# Interface substitutions in a minibinder designed against a phage tail assembly chaperone

The target was a phage tail assembly chaperone from *Comamonas*, or possibly one domain of it. Its site was a largely helical surface on which hydrophobic side chains lay among charged and polar ones. All structures and effects reported here came from a structure prediction model, not from measurement, and real binding may differ.

Target sequence: MTVVLSKVAFWAPVTFTRVGDDGKPETLEFRARYKHLKKSVRLDLDRRLQAIHLNAEVRKDLVQRMEDPATPEYQRKEIRLMLDAKQITDAEFLNEVLCDWELKGSDGQFIPYTEAARAELEEELDGLEIALFRAYQKARQNAAAPAAVEKNSEQPSATTS

Starting minibinder (83 residues): NVLDRERAQVLVFGLFILLKQPGLSDEIKKAIREAMSAVEKKESVLKIRRLLKDLIEMWFDAGHDAYADTLEYFLGSLPVDNN

Co-folded model of the target and the binder:
């Protein structure tokens, strides 16, 4: 296997279930393509996702810890980054990581991936972006699992596609 | 294998934020504190992954899907561990 040092992407399966025309569950199955993120970009996105839950009580507690002279400088720096992080929506997160898909419209033609096409489809398929987000997380978890089968734990293995 | 300091700090603060959310049972709070302690004590990535998976299950069982989704993201952020 050849390792390319440039930014590579990976394909992951996506499953989205909705109520079909006959009133029964209908499952859309397709593939979506996601970027491999550099560590610094991933840590920034981590902070922005965490910021969604950053309420006034937590913010006050973090400020107090940052101002405590006993707090190590590396912790103080991380708290500052966390407090300054802008929240991120599911759409904004997908803008950062999603770069392609193999999705067909009702006419049987592939829909080219664009952020605009994704937004239009979300209006018609409530929950599509959540499904795309969860597929991303599941693919990352699977890539972190060891290649060997384990019964009650997973040990990550390095894999480049 | 263990988390580097940068990832460990982001994870610990993320868990702290979740610990402070309203409506958590004492059992869930204890599990969050156990995961935070494991990260702070530099325990193995394998153990931390197991603790996060247990938390994710507890949160789905309790109907806290948004918190579970956030933890699924943390789980996916753990480094690949080569043995």
């Amino acid at each position: 296997m050849t390792v390319v040092l440039s930014k590579v992407a990976f394909w992951a399966p996506v499953t989205f279930t909705r109520v079909g025309d006959d009133g029964k569950p209908e499952t859309l199955e397709f593939r979506a393509r996601y970027k491999h993120l550099k560590k610094s970009v991933r840590l920034d996105l981590d902070r922005r996702l965490q910021a969604i839950h950053l309420n006034a009580e937590v913010r006050k507690d973090l400020v107090q810890r940052m101002e405590d002279p006993a707090t190590p400088e590396y912790q103080r720096k991380e708290i500052r980054l966390m407090l300054d992080a802008k929240q991120i929506t599911d759409a904004e997160f997908l803008n950062e990581v999603l770069c392609d898909w193999e999705l067909k419209g009702s006419d049987g033609q592939f829909i080219p991936y664009t952020e605009a096409a994704r937004a239009e489809l979300e209006e018609e398929l409530d929950g599509l972006e959540i499904a795309l987000f969860r597929a991303y997380q599941k693919a990352r978890q699977n890539a972190a699992a060891p290649a060997a089968v384990e019964k009650n734990s997973e040990q990550p293995s390095a894999t480049t596609s | 294998n263990v988390l580097d300091r940068e990832r460990a700090q982001v994870l610990v603060f993320g868990l702290f934020i979740l610990l402070k959310q309203p409506g958590l049972s004492d059992e869930i709070k204890k599990a969050i504190r156990e995961a935070m302690s494991a990260v702070e004590k530099k325990e193995s990535v394998l153990k931390i992954r197991r603790l996060l998976k247990d938390l994710i299950e507890m949160w789905f069982d309790a109907g806290h899907d948004a918190y579970a989704d956030t933890l699924e993201y943390f789980l996916g952020s753990l480094p690949v561990d080569n043995n």

Each mutant was compared with the parent sequence, meaning the best design up to that point. All substitutions were in the binder.

## Helices 3 and 4 and the C-terminal loop

Leu75→Ala shortened a helix 4 side chain that rested on target Gln141, and Val80→Pro replaced a loop residue lying against target Ala144. Predicted affinity was essentially unchanged, and the parent sequence was kept. Pro80 preserved the Ala144 contact while Ala75 only grazed Gln141, suggesting that the leucine's packing contributed little.

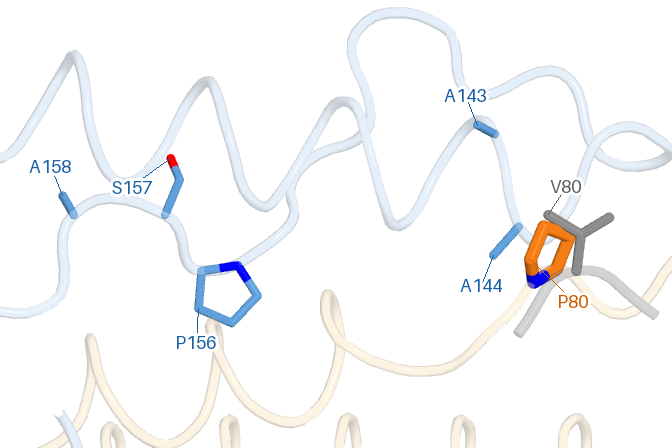
Val80→Pro near target Ala143 and Ala144, with the old side chain in gray, the new one in orange and target residues in blue. Only one of the repeated predictions is pictured each time, with dashes for its possible hydrogen bonds; the text counts only contacts that most of the models share.

Leu46→Ala in helix 3 and Asn82→Ser in the C-terminal loop altered residues with no persistent target contact. Predicted affinity stayed about level, and neither substitution was retained. The new side chains also did not engage the target, which probably explained the indifference.

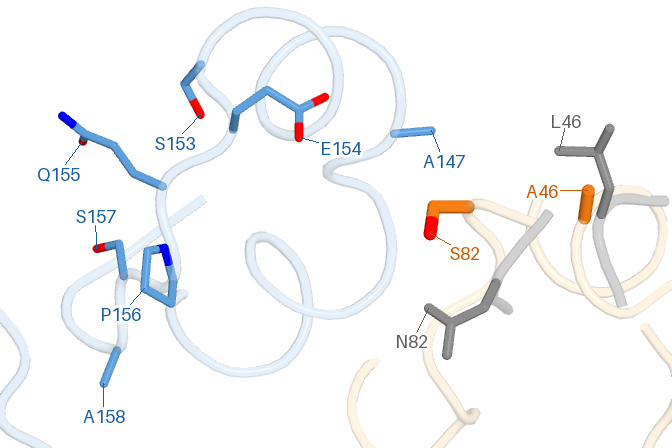
Leu46→Ala and Asn82→Ser, with target Ala147 and Ser153 through Ala158.

Arg49→Met removed a helix 3 charge next to target Ala144, and Gly76→Lys added one in helix 4, where the glycine backbone hydrogen-bonded to target Arg140. The pair decreased predicted affinity and was dropped. This mutant could not be placed reliably on the target, so contacts offered no explanation, although a lysine might have crowded or repelled Arg140.

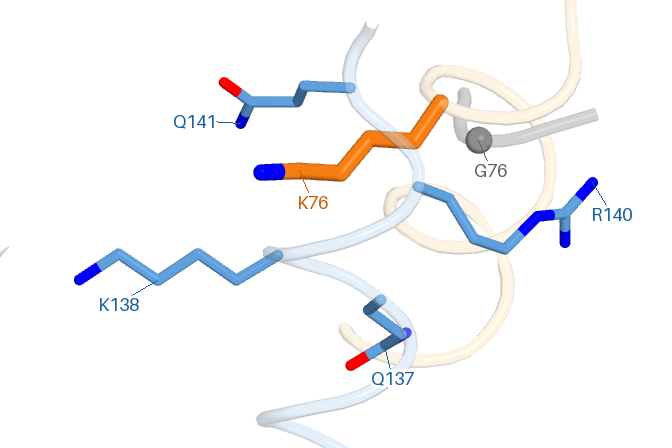
Gly76→Lys, with target Gln137, Lys138, Arg140 and Gln141.

## Helix 1 and the loops

Val10→Thr and Phe13→Ile both fell in helix 1. Val10 had touched target Leu43 and made a backbone hydrogen bond to Gln50, while Phe13 had lain against target Leu62, Glu78 and Ile79. No appreciable change in predicted affinity followed, and the parent sequence stood. Thr10 hydrogen-bonded to target Glu78, and Ile13 traded Leu62 for target Gln75 and Met82. Binder Glu40 also gained a salt bridge to target Arg65, so gains and losses may have balanced.

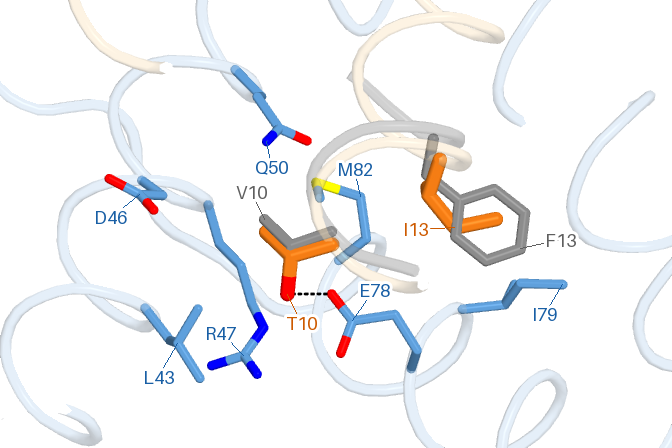
Val10→Thr and Phe13→Ile, with target Leu43, Gln50, Glu78, Ile79 and Met82.

Phe13→Thr removed the same ring from the patch around target Leu62 and was paired with Asn82→His at a noncontacting loop position. The mutant matched the parent sequence in predicted affinity and was not adopted. Thr13 touched target Met82, and His82 made no lasting contact. New packing of binder Arg7 on target Leu43 and binder Phe16 on target Arg65 may have compensated for the ring.

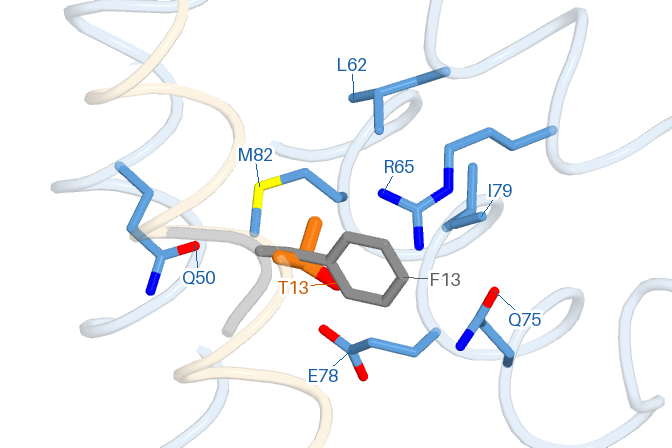
Phe13→Thr, with target Leu62, Glu78, Ile79 and Met82.

Gln9→Trp enlarged a helix 1 residue that met target Tyr74 and Glu78, while Leu18→His changed one that leaned on target His53. Predicted affinity decreased, and both were discarded. No trustworthy model of the complex emerged, leaving the cause unresolved, though the bulky indole may have been hard to accommodate.

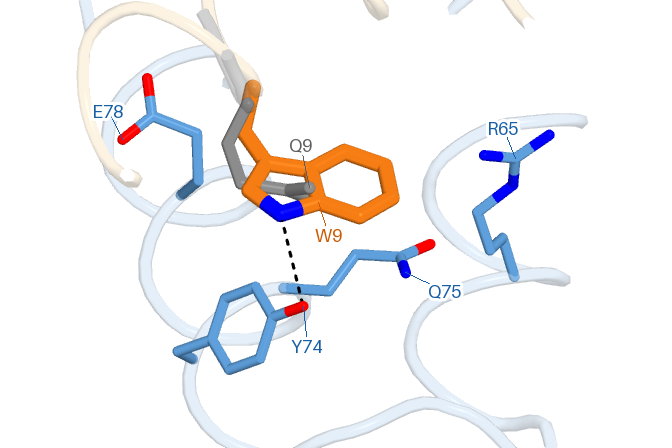
Gln9→Trp, with target Arg65, Tyr74, Gln75 and Glu78.

Arg7→Phe in helix 1 was combined with Val80→Pro, at the loop contact with target Ala144. Arg7 had pressed against target Lys39, close to the positive charges of both that residue and target Arg42. Predicted affinity increased, and this mutant became the parent sequence. Phe7 settled on target Leu43, Pro80 only brushed Ala144, and binder Tyr73 gained packing on target Leu45 and hydrogen bonds with Arg42 and Arg140. Exchanging charge repulsion for a hydrophobic contact was a plausible cause, particularly as Pro80 had appeared in a neutral mutant, but Phe7 was not tested alone.

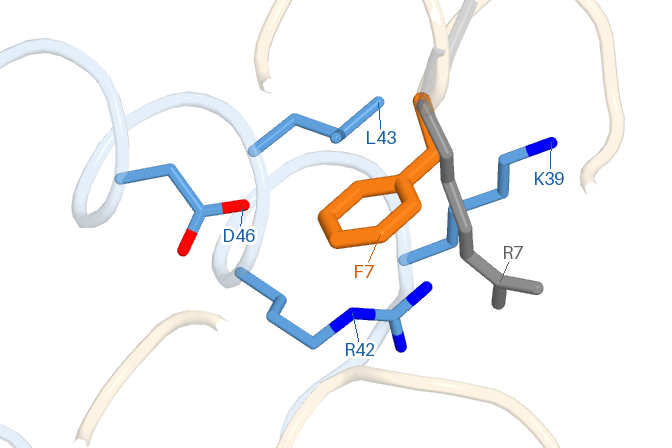
Arg7→Phe, with target Lys39, Arg42, Leu43 and Asp46.

## The face formed by helices 1 and 4

Gln21→Met replaced a loop residue just beyond helix 1 that hydrogen-bonded to the backbone of target His53. It was accompanied by Leu75→Gln, at the contact with target Gln141. A large decrease in predicted affinity ruled the pair out. Met21 had no stable contact, as expected of a side chain unable to donate that bond, and Gln75 scarcely reached Gln141. Binder Glu72 and Tyr73 also lost interactions, suggesting that helix 4 was seated less well.

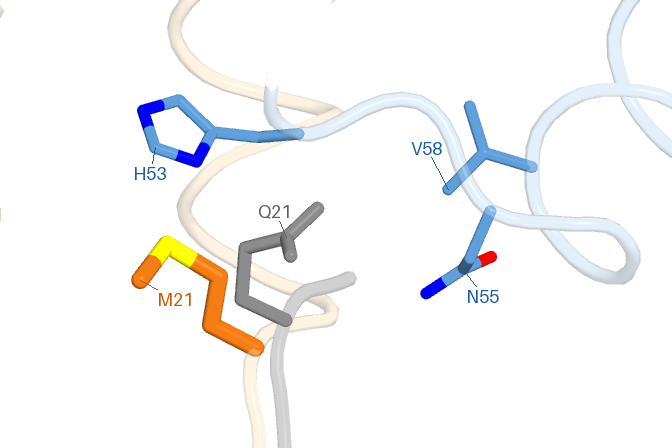
Gln21→Met, with target His53, Asn55 and Val58.

Leu75→Gln was next paired with Val10→Ile, at a valine that now lay against target Leu43 and Asp46. Predicted affinity decreased sharply, and the parent sequence was retained. Ile10 touched target Leu43 and Arg47, Gln75 lost hold of target Gln141, and binder Thr70 and Tyr73 gave up some packing. Gln75 was the common suspect in this mutant and the preceding one, although it was never isolated. Because alanine had been tolerated there, the polar amide seemed a likelier problem than the loss of leucine.

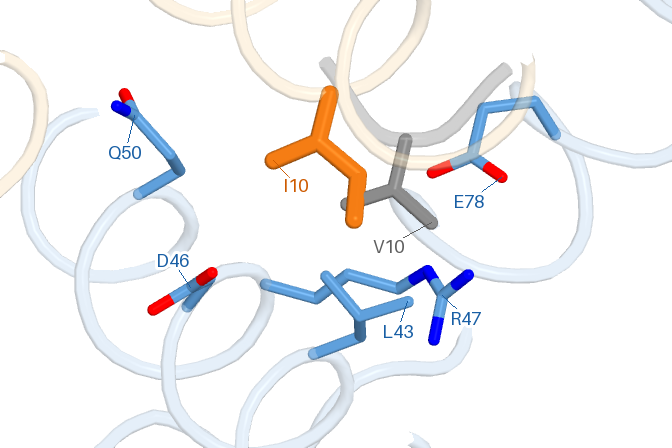
Val10→Ile, with target Leu43, Asp46 and Arg47.

Val10→His changed the same contact with target Leu43 and Asp46, while Glu72→Gly removed a helix 4 side chain that touched target Gln137 and hydrogen-bonded to Gln141. Together they increased predicted affinity, and both were carried forward. His10 kept the valine's neighbors, reached target Arg47 and hydrogen-bonded to target Asp46 and Glu78. Gly72 retained a backbone bond to Gln141. Either the new polar bonds or an altered fit of helix 4 could have been responsible.

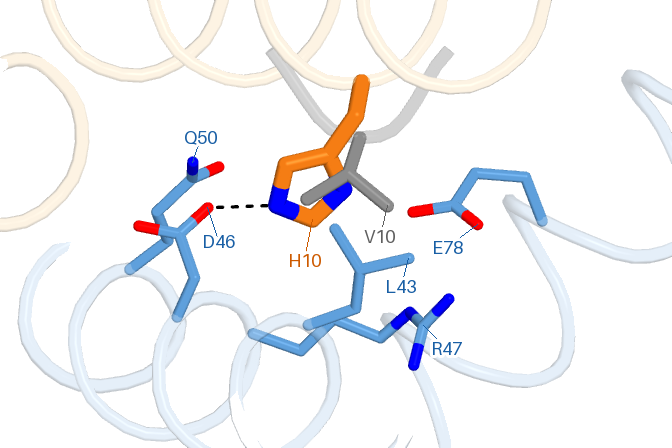
Val10→His, with target Leu43, Asp46, Arg47 and Glu78.

His10→Val took away the imidazole bonded to target Asp46 and Glu78, and Phe74→Ser replaced a helix 4 ring that by then only skimmed Asp46. The result was an increase in predicted affinity and a new parent sequence. Val10 again rested on target Leu43 and Asp46, and Ser74 now supplied a hydrogen bond to Asp46. A small hydroxyl probably suited this carboxylate better than a poorly packed ring, and His10 was evidently dispensable in this background.

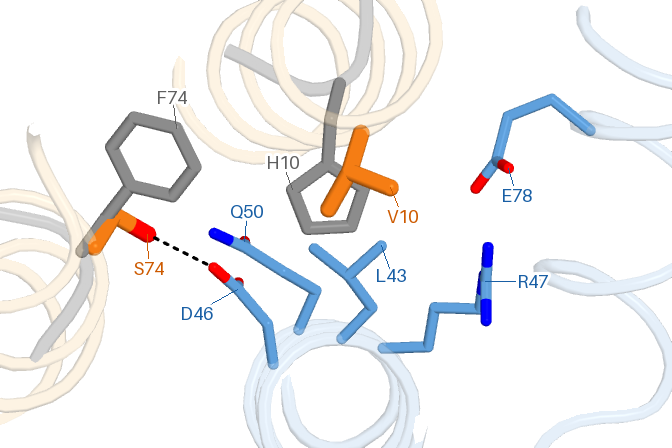
His10→Val and Phe74→Ser, with target Leu43, Asp46, Arg47 and Gln50.

## Helix 4 and its surroundings

Ala66→Glu lengthened a residue in marginal contact with target His53, and Tyr73→His introduced a smaller ring. The tyrosine had been nestled among target residues including Leu45, Leu49, Phe93, Tyr136 and Gln137, and hydrogen-bonded to the backbone of target Arg42. Predicted affinity hardly moved, so neither change was kept. Glu66 lay against His53, while His73 preserved the Arg42 bond and much of the packing and made side-chain bonds to target Gln137 and Arg140. Another polar aromatic residue thus seemed able to fill this pocket.

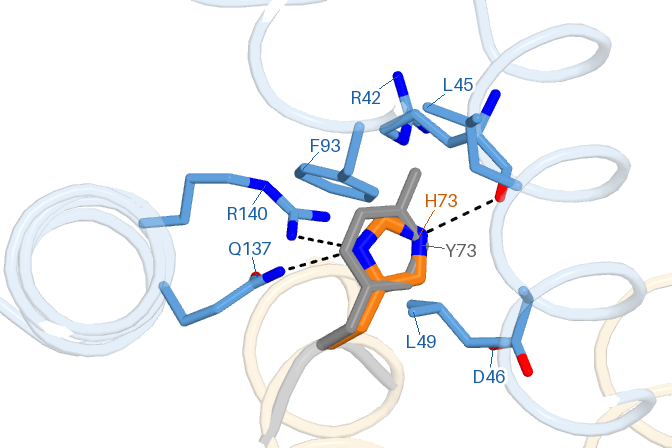
Tyr73→His, with target Arg42, Leu45, Leu49, Phe93, Gln137 and Arg140.

Tyr73→Ile removed the ring from that pocket, and Phe13→Ala truncated the helix 1 residue spanning target Leu62, Arg65, Gln75, Glu78 and Ile79. This mutant showed decreased predicted affinity and was set aside. Ala13 made only glancing contacts. Ile73 still touched target Leu49 and Phe93 but lost Leu45, Asp46 and the tyrosine's hydrogen bonds. Earlier tolerance of smaller residues at position 13 pointed toward position 73, although alanine may simply have been too small.

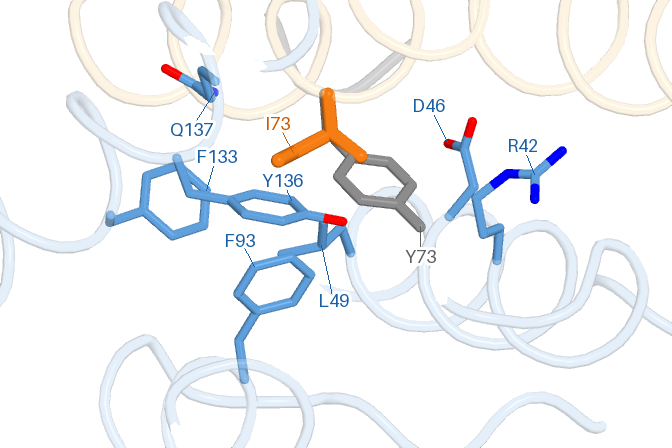
Tyr73→Ile, with target Leu49, Phe93, Phe133, Tyr136 and Gln137.

Leu18→Gln altered a helix 1 contact with target His53, and Pro79→Trp enlarged a loop residue that had no regular target partner. With predicted affinity about the same, the parent sequence remained in place. Gln18 disengaged from the target while Trp79 reached target Ala144, so one peripheral contact may have offset the other.

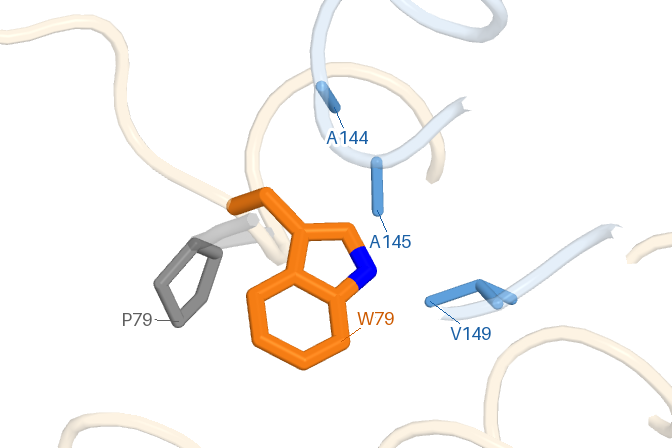
Pro79→Trp, with target Ala144, Ala145 and Val149.

Arg49→Met, at a residue now lightly touching target Ala144 and Ala145, was combined with Gly76→Gln, at the backbone bond to target Arg140. Predicted affinity decreased, and the mutant was not retained. Met49 made no persistent contact, whereas Gln76 kept the backbone bond, added a side-chain bond to Arg140 and lay against target Tyr136 and Gln137. These richer contacts did not explain the decrease. As with the earlier Met49 and Lys76 pair, losing either the arginine or the compact glycine could have been the cause.

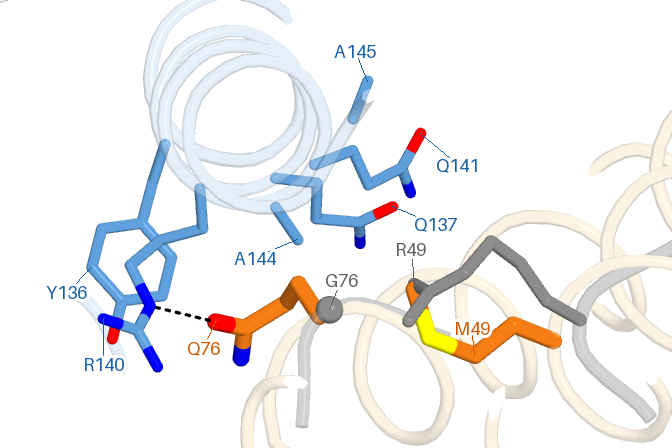
Arg49→Met and Gly76→Gln, with target Tyr136, Gln137, Arg140, Ala144 and Ala145.

## The complete interface

The best design carried Arg7→Phe, Glu72→Gly, Phe74→Ser and Val80→Pro. Its predicted affinity was greatly increased over that of the starting design, and its interface was modelled with confidence.

Best sequence: NVLDREFAQVLVFGLFILLKQPGLSDEIKKAIREAMSAVEKKESVLKIRRLLKDLIEMWFDAGHDAYADTLGYSLGSLPPDNN

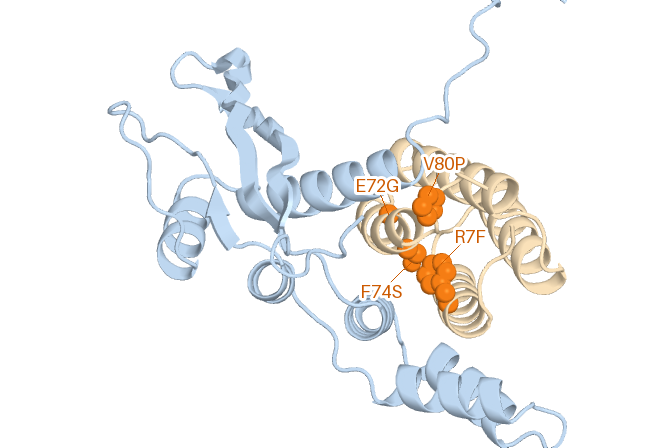
The whole complex, with the target in pale blue, the binder in pale orange and side chains that differ from the start as orange spheres.

The predictions favored an interface carried by binder helices 1 and 4. In helix 1, they favored hydrophobic Phe7 and Val10 against target Leu43, although position 10 also accepted threonine or histidine in the pairs tested. Binder Phe13 covered the patch around target Leu62 and Ile79 but could give way to isoleucine or threonine. Binder Phe16 and Ile17 packed around target Val58, and salt bridges joined binder Lys20 and Asp69 to target Asp61 and Arg134, respectively, though these positions were never varied.

In helix 4, the preferred arrangement had a hydrogen-bonding aromatic residue at position 73, in the pocket lined by target Leu45, Leu49 and Phe93. It was flanked by glycine at 72, bonded through its backbone to target Gln141, and a small hydroxyl side chain at 74 facing target Asp46.

Because substitutions came in pairs, the features to avoid remained inferences. The predictions argued against a positive charge at binder position 7, beside target Lys39 and Arg42, and against glutamine at 75 or an aliphatic residue at 73. They also disfavored combining Trp9 with His18 or replacing Arg49 and Gly76 together, and gave reason to preserve the hydrogen bond from binder Gln21 to the backbone of target His53.